# Fitting a minibinder to the face of a four-helix bundle

The target, a four-helix bundle protein from Cytophagales, presents aromatic and aliphatic side chains interspersed with arginine, lysine and acidic residues. A binder has to cover the nonpolar surface while leaving these charged groups access to water or a polar partner.

Target sequence: MFDFQKLTVYHRSKDFRKSIRSLIFENKFDRTTRDQLSRASMSIALNIAEGSSRFTLKDRKHFMVISRGSVFECLAILELLKESQEIT

Starting 93-residue minibinder: MLKIRIVVKFIKFLIKNYPDKEILKLMDSDEDFLKVLREFIKKALNPDERKVAEKYIKGAEKGNKEGIEFIALLRSLASIFAYVFNDDDDDDD

Structure prediction before any mutation:
Amino acid sequence: MFDFQKLTVYHRSKDFRKSIRSLIFENKFDRTTRDQLSRASMSIALNIAEGSSRFTLKDRKHFMVISRGSVFECLAILELLKESQEIT
Amino acid sequence: MLKIRIVVKFIKFLIKNYPDKEILKLMDSDEDFLKVLREFIKKALNPDERKVAEKYIKGAEKGNKEGIEFIALLRSLASIFAYVFNDDDDDDD
Repeated sequence: MFDFQKLTVYHRSKDFRKSIRSLIFENKFDRTTRDQLSRASMSIALNIAEGSSRFTLKDRKHFMVISRGSVFECLAILELLKESQEIT
Repeated sequence: MLKIRIVVKFIKFLIKNYPDKEILKLMDSDEDFLKVLREFIKKALNPDERKVAEKYIKGAEKGNKEGIEFIALLRSLASIFAYVFNDDDDDDD
């Protein structure tokens, strides 16, 4: 059960990255926004995968903290894009 | 751009109404996800946003790629958010 749940979230992080790439393609984001969003979304998936391969809880927690930061980065970028559209 | 606005509102709605552990469980069940999604649309979206969200959901039911991708975006982000911000001790098991 628990190992299966961790695999599920990895697959969801890959789906999220694909969705972000589609969102970038559908919209005319500037280069900095595209790069930051692409990098952050990839970092989520890579760090979840890295953490899942670790033997100790300390190592897994380390990679979860990195993933958490990348999730924050994605959400912050999306919030800024939302505000930009609302002002204009 | 209504798509981005709806996505952000969905995450805020879930955080406001559910603990992170519960969000994970809700996103893991197709039935529970659809229930929460319907509540979100009713309670948190204005009429223009609701029309857009309903269009994507109806498209997804018909196999429309854009509708399926919209649903996947909402569900995947909510799952990831709840997973990485959950209590580390509970999720590491």

All structures and binding effects here are computed, and would need experiments to confirm them.

In the starting design, binder helix 5 lays L73, L77, I80, F81, V84 and F85 across a patch that includes target F16, V71, F72 and L75. Binder helix 1 covers target L23, L75 and L78 and forms salt bridges with nearby glutamates. Each round makes substitutions in the reference, the best design so far, and is judged against it.

## The acidic tail and the end of helix 5

Round 1 makes D91E, and predicted affinity is essentially unchanged. Neither aspartate nor the longer glutamate holds a steady target contact from this position in the binder's tail, and the charge stays the same. The starting design remains the reference.

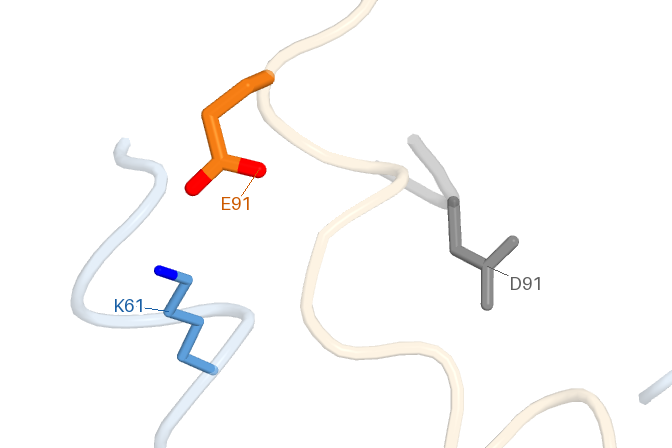
D91E near target K61, with the old binder overlaid on the new pose, the old side chain gray, the new one orange and the target residue blue. Here and below, any dashes link polar atoms that lie close in one sampled model; some don't hold up in repeat predictions, and the text doesn't count them.

Round 2 tries D92Q, which is also predicted to bind about as well as the reference. Glutamine rests against target K61, where aspartate has no lasting partner, while binder V8 loses contact with target K82. A contact from a presumably mobile tail may be worth little, and the substitution is not kept.

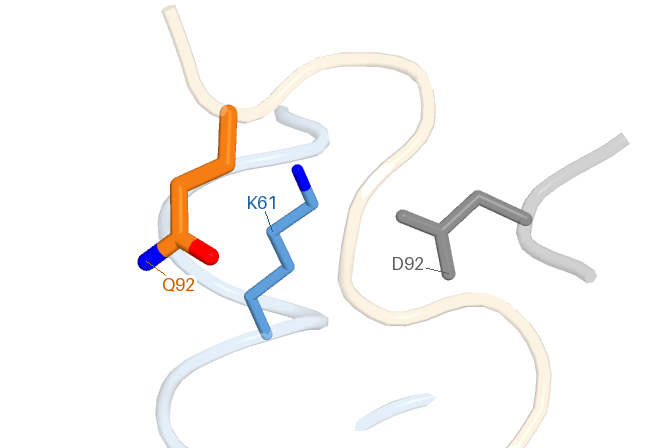
D92Q beside target K61, with the old binder overlaid on the new pose.

Round 3 combines F85N, D92N and D93Q for a predicted gain, and all three are carried forward. At the end of helix 5, F85 lies against target R68, V71 and F72. Asparagine gives up V71 but keeps the others and hydrogen-bonds to R68, while binder F81 picks up F72. The tail substitutions remove negative charge without engaging the target. A polar partner for R68 could explain the gain, but the effects cannot be separated.

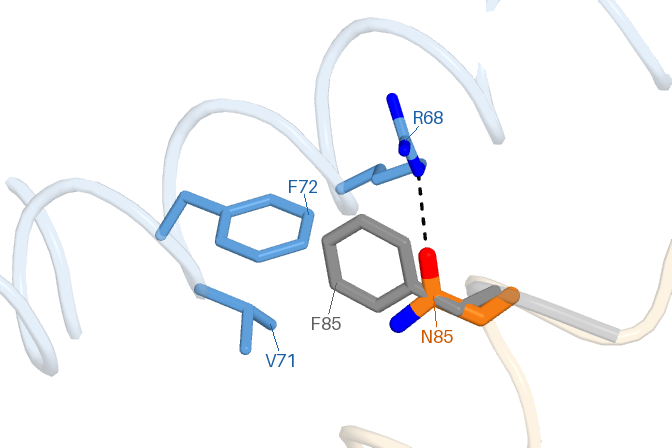
F85N with target R68, V71 and F72.

## Helix 5 along the nonpolar patch

Round 4 introduces A72T and L73F, and predicted affinity rises, making this the reference. A72 only grazes target S19, whereas threonine sits against target D15. L73 contacts target F16 and S19, and the larger phenylalanine also reaches I20, L23 and L78. Binder D28 loses its salt bridge to target R12. Broader packing plausibly helps, though this round cannot assign it to either substitution alone.

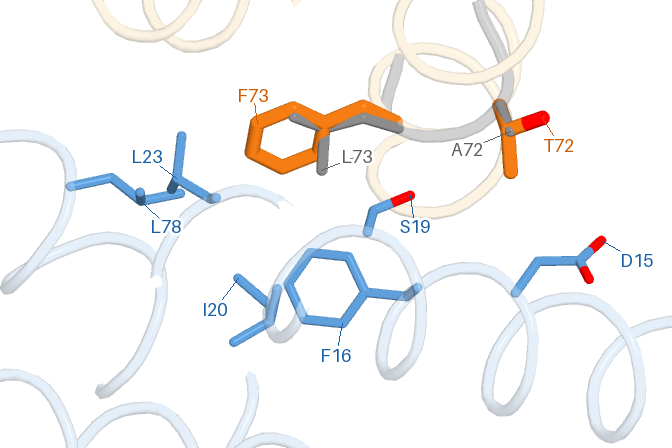
A72T and L73F with target D15, F16, S19, I20, L23 and L78.

With F73Y in round 5, the design is predicted to bind far worse. No reliable complex emerges, so the tyrosine's contacts are unknown. Its added hydroxyl would probably face target I20, L23 or L78, shedding water without finding a hydrogen-bond partner. F73 stays.

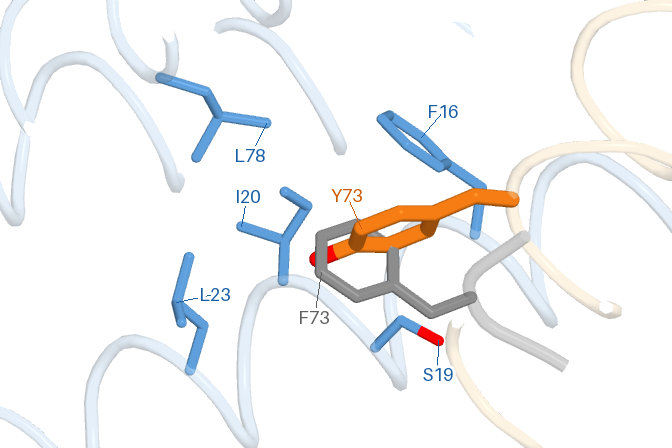
F73Y with target F16, S19, I20, L23 and L78.

Round 6, V84N, brings a large predicted loss and is discarded. Valine nestles against target S67, R68 and V71, whereas the asparagine variant cannot be placed with confidence. The two side chains are similar in size, which suggests that a polar amide is poorly suited to this spot.

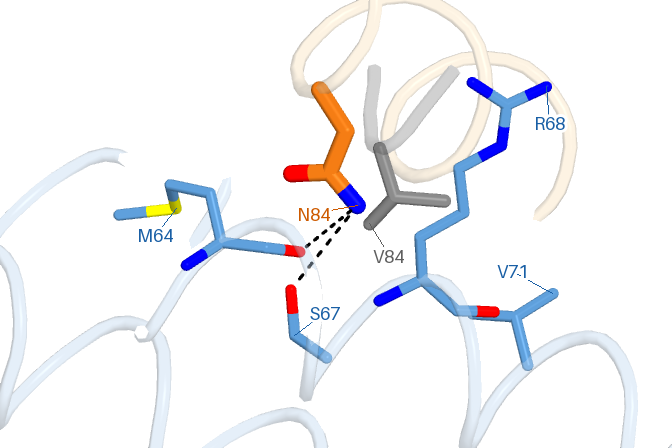
V84N with target M64, S67, R68 and V71.

Round 7 pairs F81Y with N85D and underperforms badly in silico. In the reference, F81 covers target V71, F72 and L75, and N85 touches F72, its hydrogen bond to R68 no longer evident. The variant has no dependable binding geometry. Either a hydroxyl in the nonpolar patch or a carboxylate beside an aromatic ring could be responsible, and neither is kept.

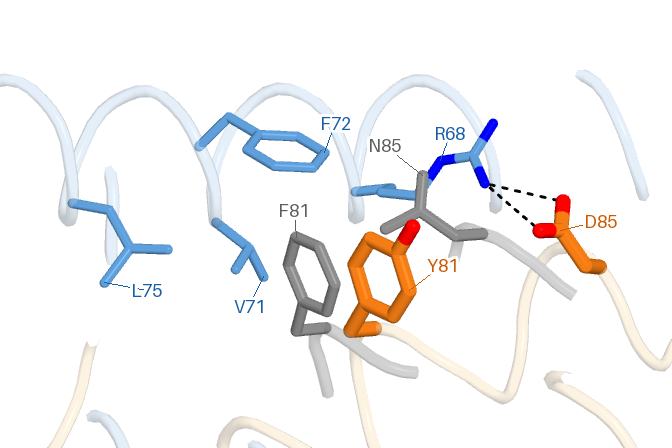
F81Y and N85D with target R68, V71, F72 and L75.

## Helices 1 and 5 and their flanks

Round 8 makes V8W and V84L, giving what is expected to be a much weaker binder. On helix 1, V8 contacts target L78, E79 and K82, but the bulky tryptophan meets L75 instead. Leucine at 84 keeps target S67 and R68 and trades V71 for M64. Binder M1 and I4 lose target F29, and I4 also loses L23, although binder E69 gains a hydrogen bond to target S22. The larger side chains seem to shift the fit, and both are dropped.

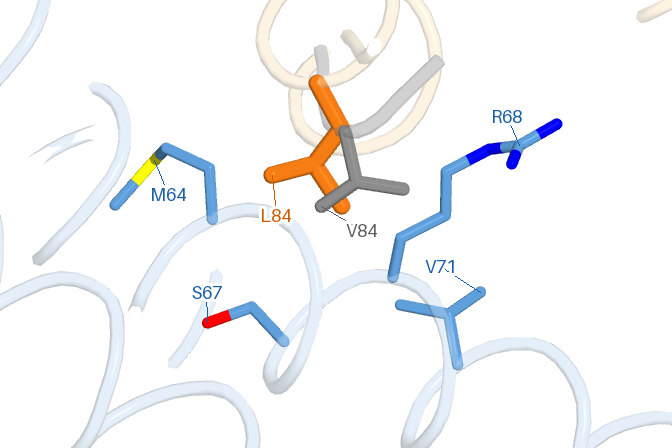
V84L with target M64, S67, R68 and V71.

In round 9, L2F and D87G make predicted affinity fall sharply. L2 only brushes target Q85, as D87 does target R68, and neither replacement holds a contact. Binder M1 and I4 lose target F29, and I4 loses L81. These peripheral changes do not readily explain so large an effect, though glycine might loosen the end of helix 5. The reference stands.

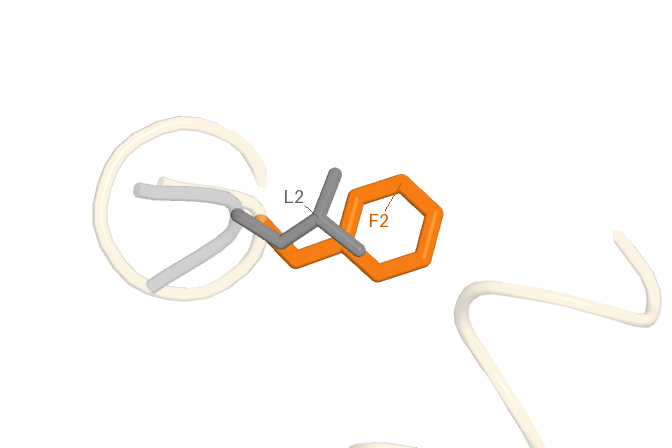
L2F, with no target residue near enough to be drawn.

Round 10 reverts one position with F73L, and predicted binding holds about level. Leucine keeps target F16 and S19 but gives up I20, L23 and L78, while binder E69 gains a hydrogen bond to target S22. The ring's extra reach thus appears dispensable with T72 present, which cautions against crediting it for round 4. The reference retains F73.

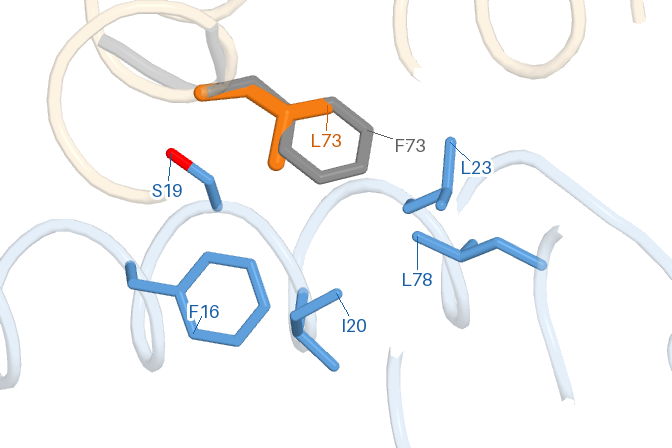
F73L with target F16, S19, I20, L23 and L78.

Round 11 joins L2F to L77N and is predicted to bind far worse. L2 has only a glancing contact with target Q85, but L77 lies against target F16 and L75 in the middle of the patch. The variant yields no trustworthy complex and is set aside. Burying an amide there is probably costly, yet L2F also features in the predicted loss of round 9, so L77N cannot take sole blame.

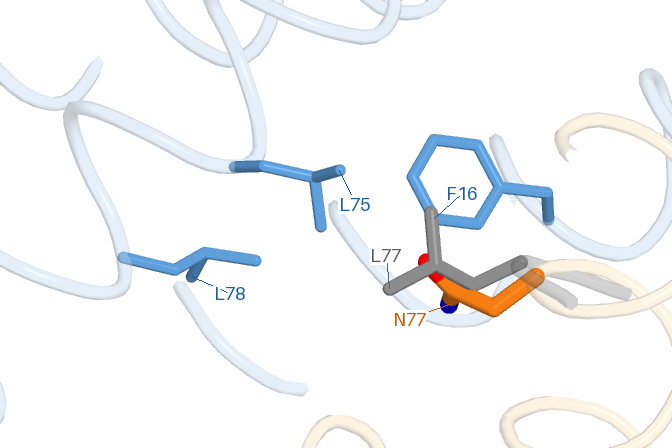
L77N with target F16, L75 and L78.

V84K, in round 12, causes a steep predicted loss. The model no longer settles on a bound arrangement. Lysine would put a long, positively charged chain where valine fits against target S67, V71 and the likewise positive R68. Together with V84N, this points to a need for nonpolar character, and valine stays.

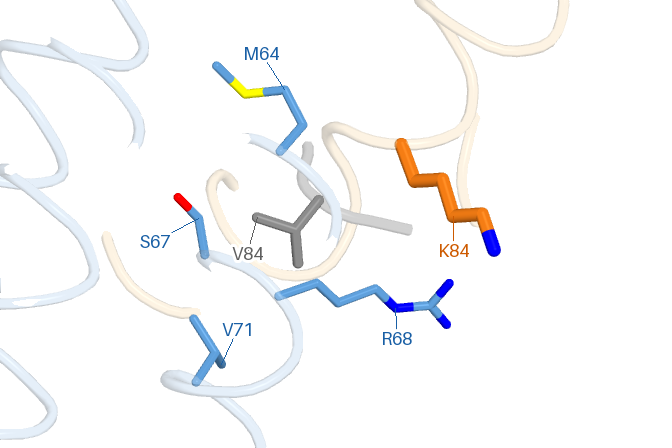
V84K with target M64, S67, R68 and V71.

Round 13 combines V8I, D28T and Y83E, and greatly underperforms the reference in silico. With no credible placement, only the old contacts offer clues: V8 sits against target L78, E79 and K82, D28 skims T8 and R12, and Y83 covers V9 and M64. Replacing that ring with a charge is a plausible cause, as is crowding at position 8. None of the three is carried forward.

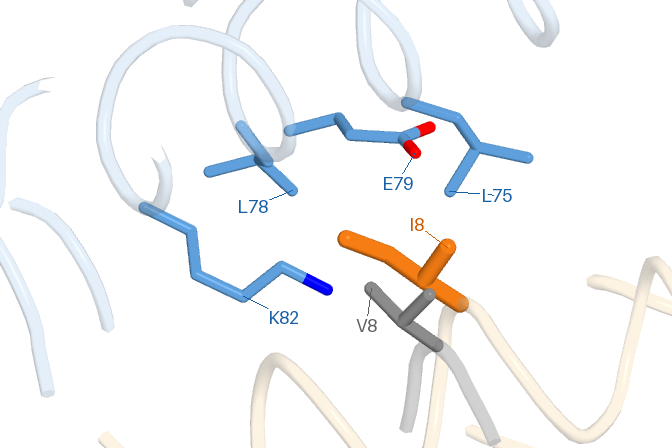
V8I with target L75, L78, E79 and K82.

## The N-terminus and the interface rim

Round 14 makes I4A and K9S with no appreciable change in predicted affinity. I4 contacts target L23, F29, L78 and L81, whereas alanine scarcely reaches L78, and binder V8 also loses target K82. Position 9 has no steady contact in either form. Packing at position 4 appears to contribute less than its extent suggests. The reference is unchanged.

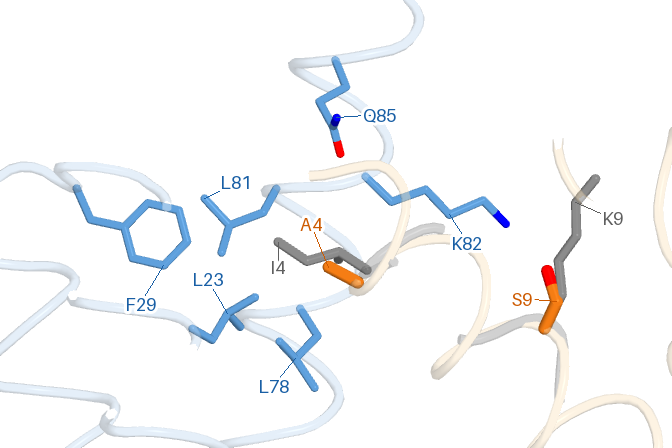
I4A and K9S with target L23, F29, L78, L81, K82 and Q85.

Round 15 introduces D28E, E69V and R75H, and the result is expected to be a far weaker binder. Valine removes a negative charge near target E26 but hardly reaches target S19. Histidine still lies against target R12, without arginine's like-charge pairing. Glutamate at 28 loses the faint contact with target T8 and R12, while binder M1 loses packing with Q85, and I4 with F29 and L81. The contacts leave the size of the loss unexplained, but easing apparent repulsions evidently guarantees nothing. All three are discarded.

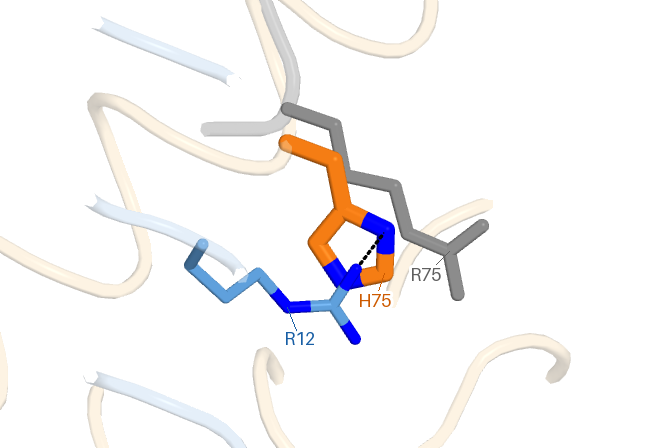
R75H beside target R12.

Round 16 makes M1N, which is predicted to bind better and becomes the reference. Methionine leans on target F29 and Q85. Asparagine gives up that packing, keeps the backbone hydrogen bond to Q85 and adds a hydrogen bond to target N27. Farther away, binder S76 gains a hydrogen bond to the backbone of target F16. A short amide seems well matched to this polar edge of a target loop.

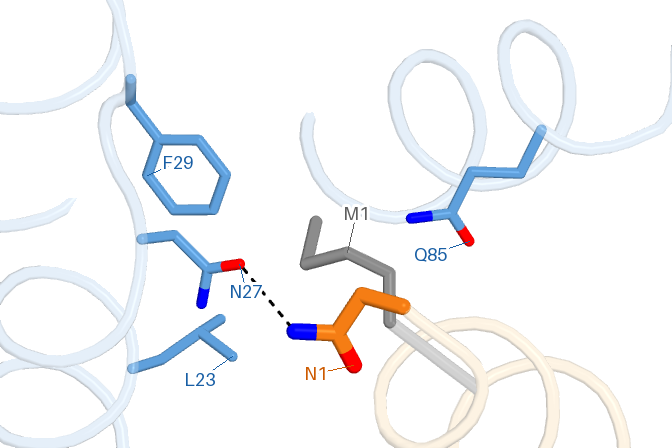
M1N with target L23, N27, F29 and Q85.

Round 17 applies N1M, K3E and V84I, and predicted affinity drops heavily. No bound geometry can be trusted. Methionine cannot replace the amide's hydrogen bond to target N27, and K3E turns a salt-bridge partner of target E26 into a like charge. Isoleucine adds bulk where valine already meets target M64, S67, R68 and V71. Any of these may contribute, and none is kept.

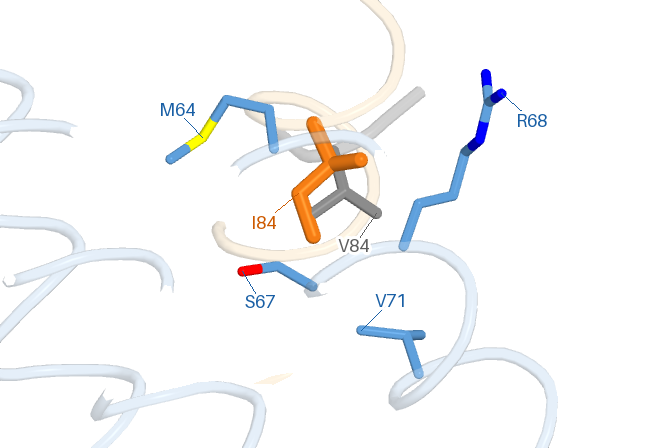
V84I with target M64, S67, R68 and V71.

## The interface as a whole

The best design is that of round 16, carrying M1N, A72T, L73F, F85N, D92N and D93Q. It is predicted to bind far better than the start, with a confidently modelled interface.

Final sequence: NLKIRIVVKFIKFLIKNYPDKEILKLMDSDEDFLKVLREFIKKALNPDERKVAEKYIKGAEKGNKEGIEFITFLRSLASIFAYVNNDDDDDNQ

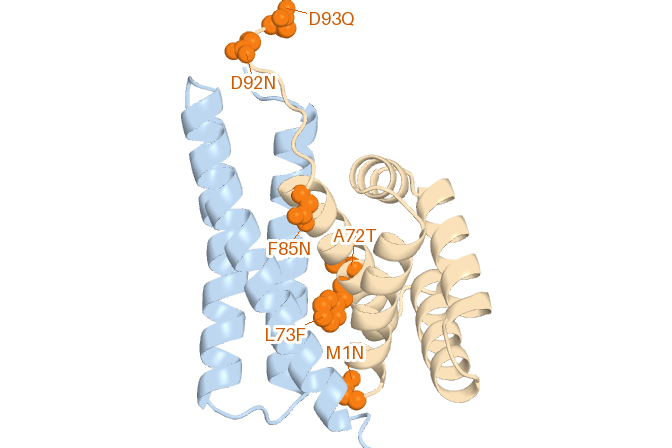
The final complex, with the target pale blue, the binder pale orange and side chains that differ from the start as orange spheres.

The predictions favor a nonpolar face on binder helix 5. The clearest evidence is for phenylalanine or leucine at 73, against target F16, and a compact valine at 84, against target S67, R68 and V71. Binder L77, F81 and Y83, with V8 on helix 1, also appear worth preserving, although they change only in combination. The case for I80 rests on its contacts alone.

At the edges, the predictions favor asparagine at binder position 1 for hydrogen bonding to target N27. Binder T72, N85 and a less acidic tail accompany predicted gains, while K3 and K12 pair with target E26 and E79. They argue against a tyrosine hydroxyl at 73 and an amide or positive charge at 84. More tentatively, they disfavor extra bulk at 8 and 84 and added polarity at 77, 81 and 83.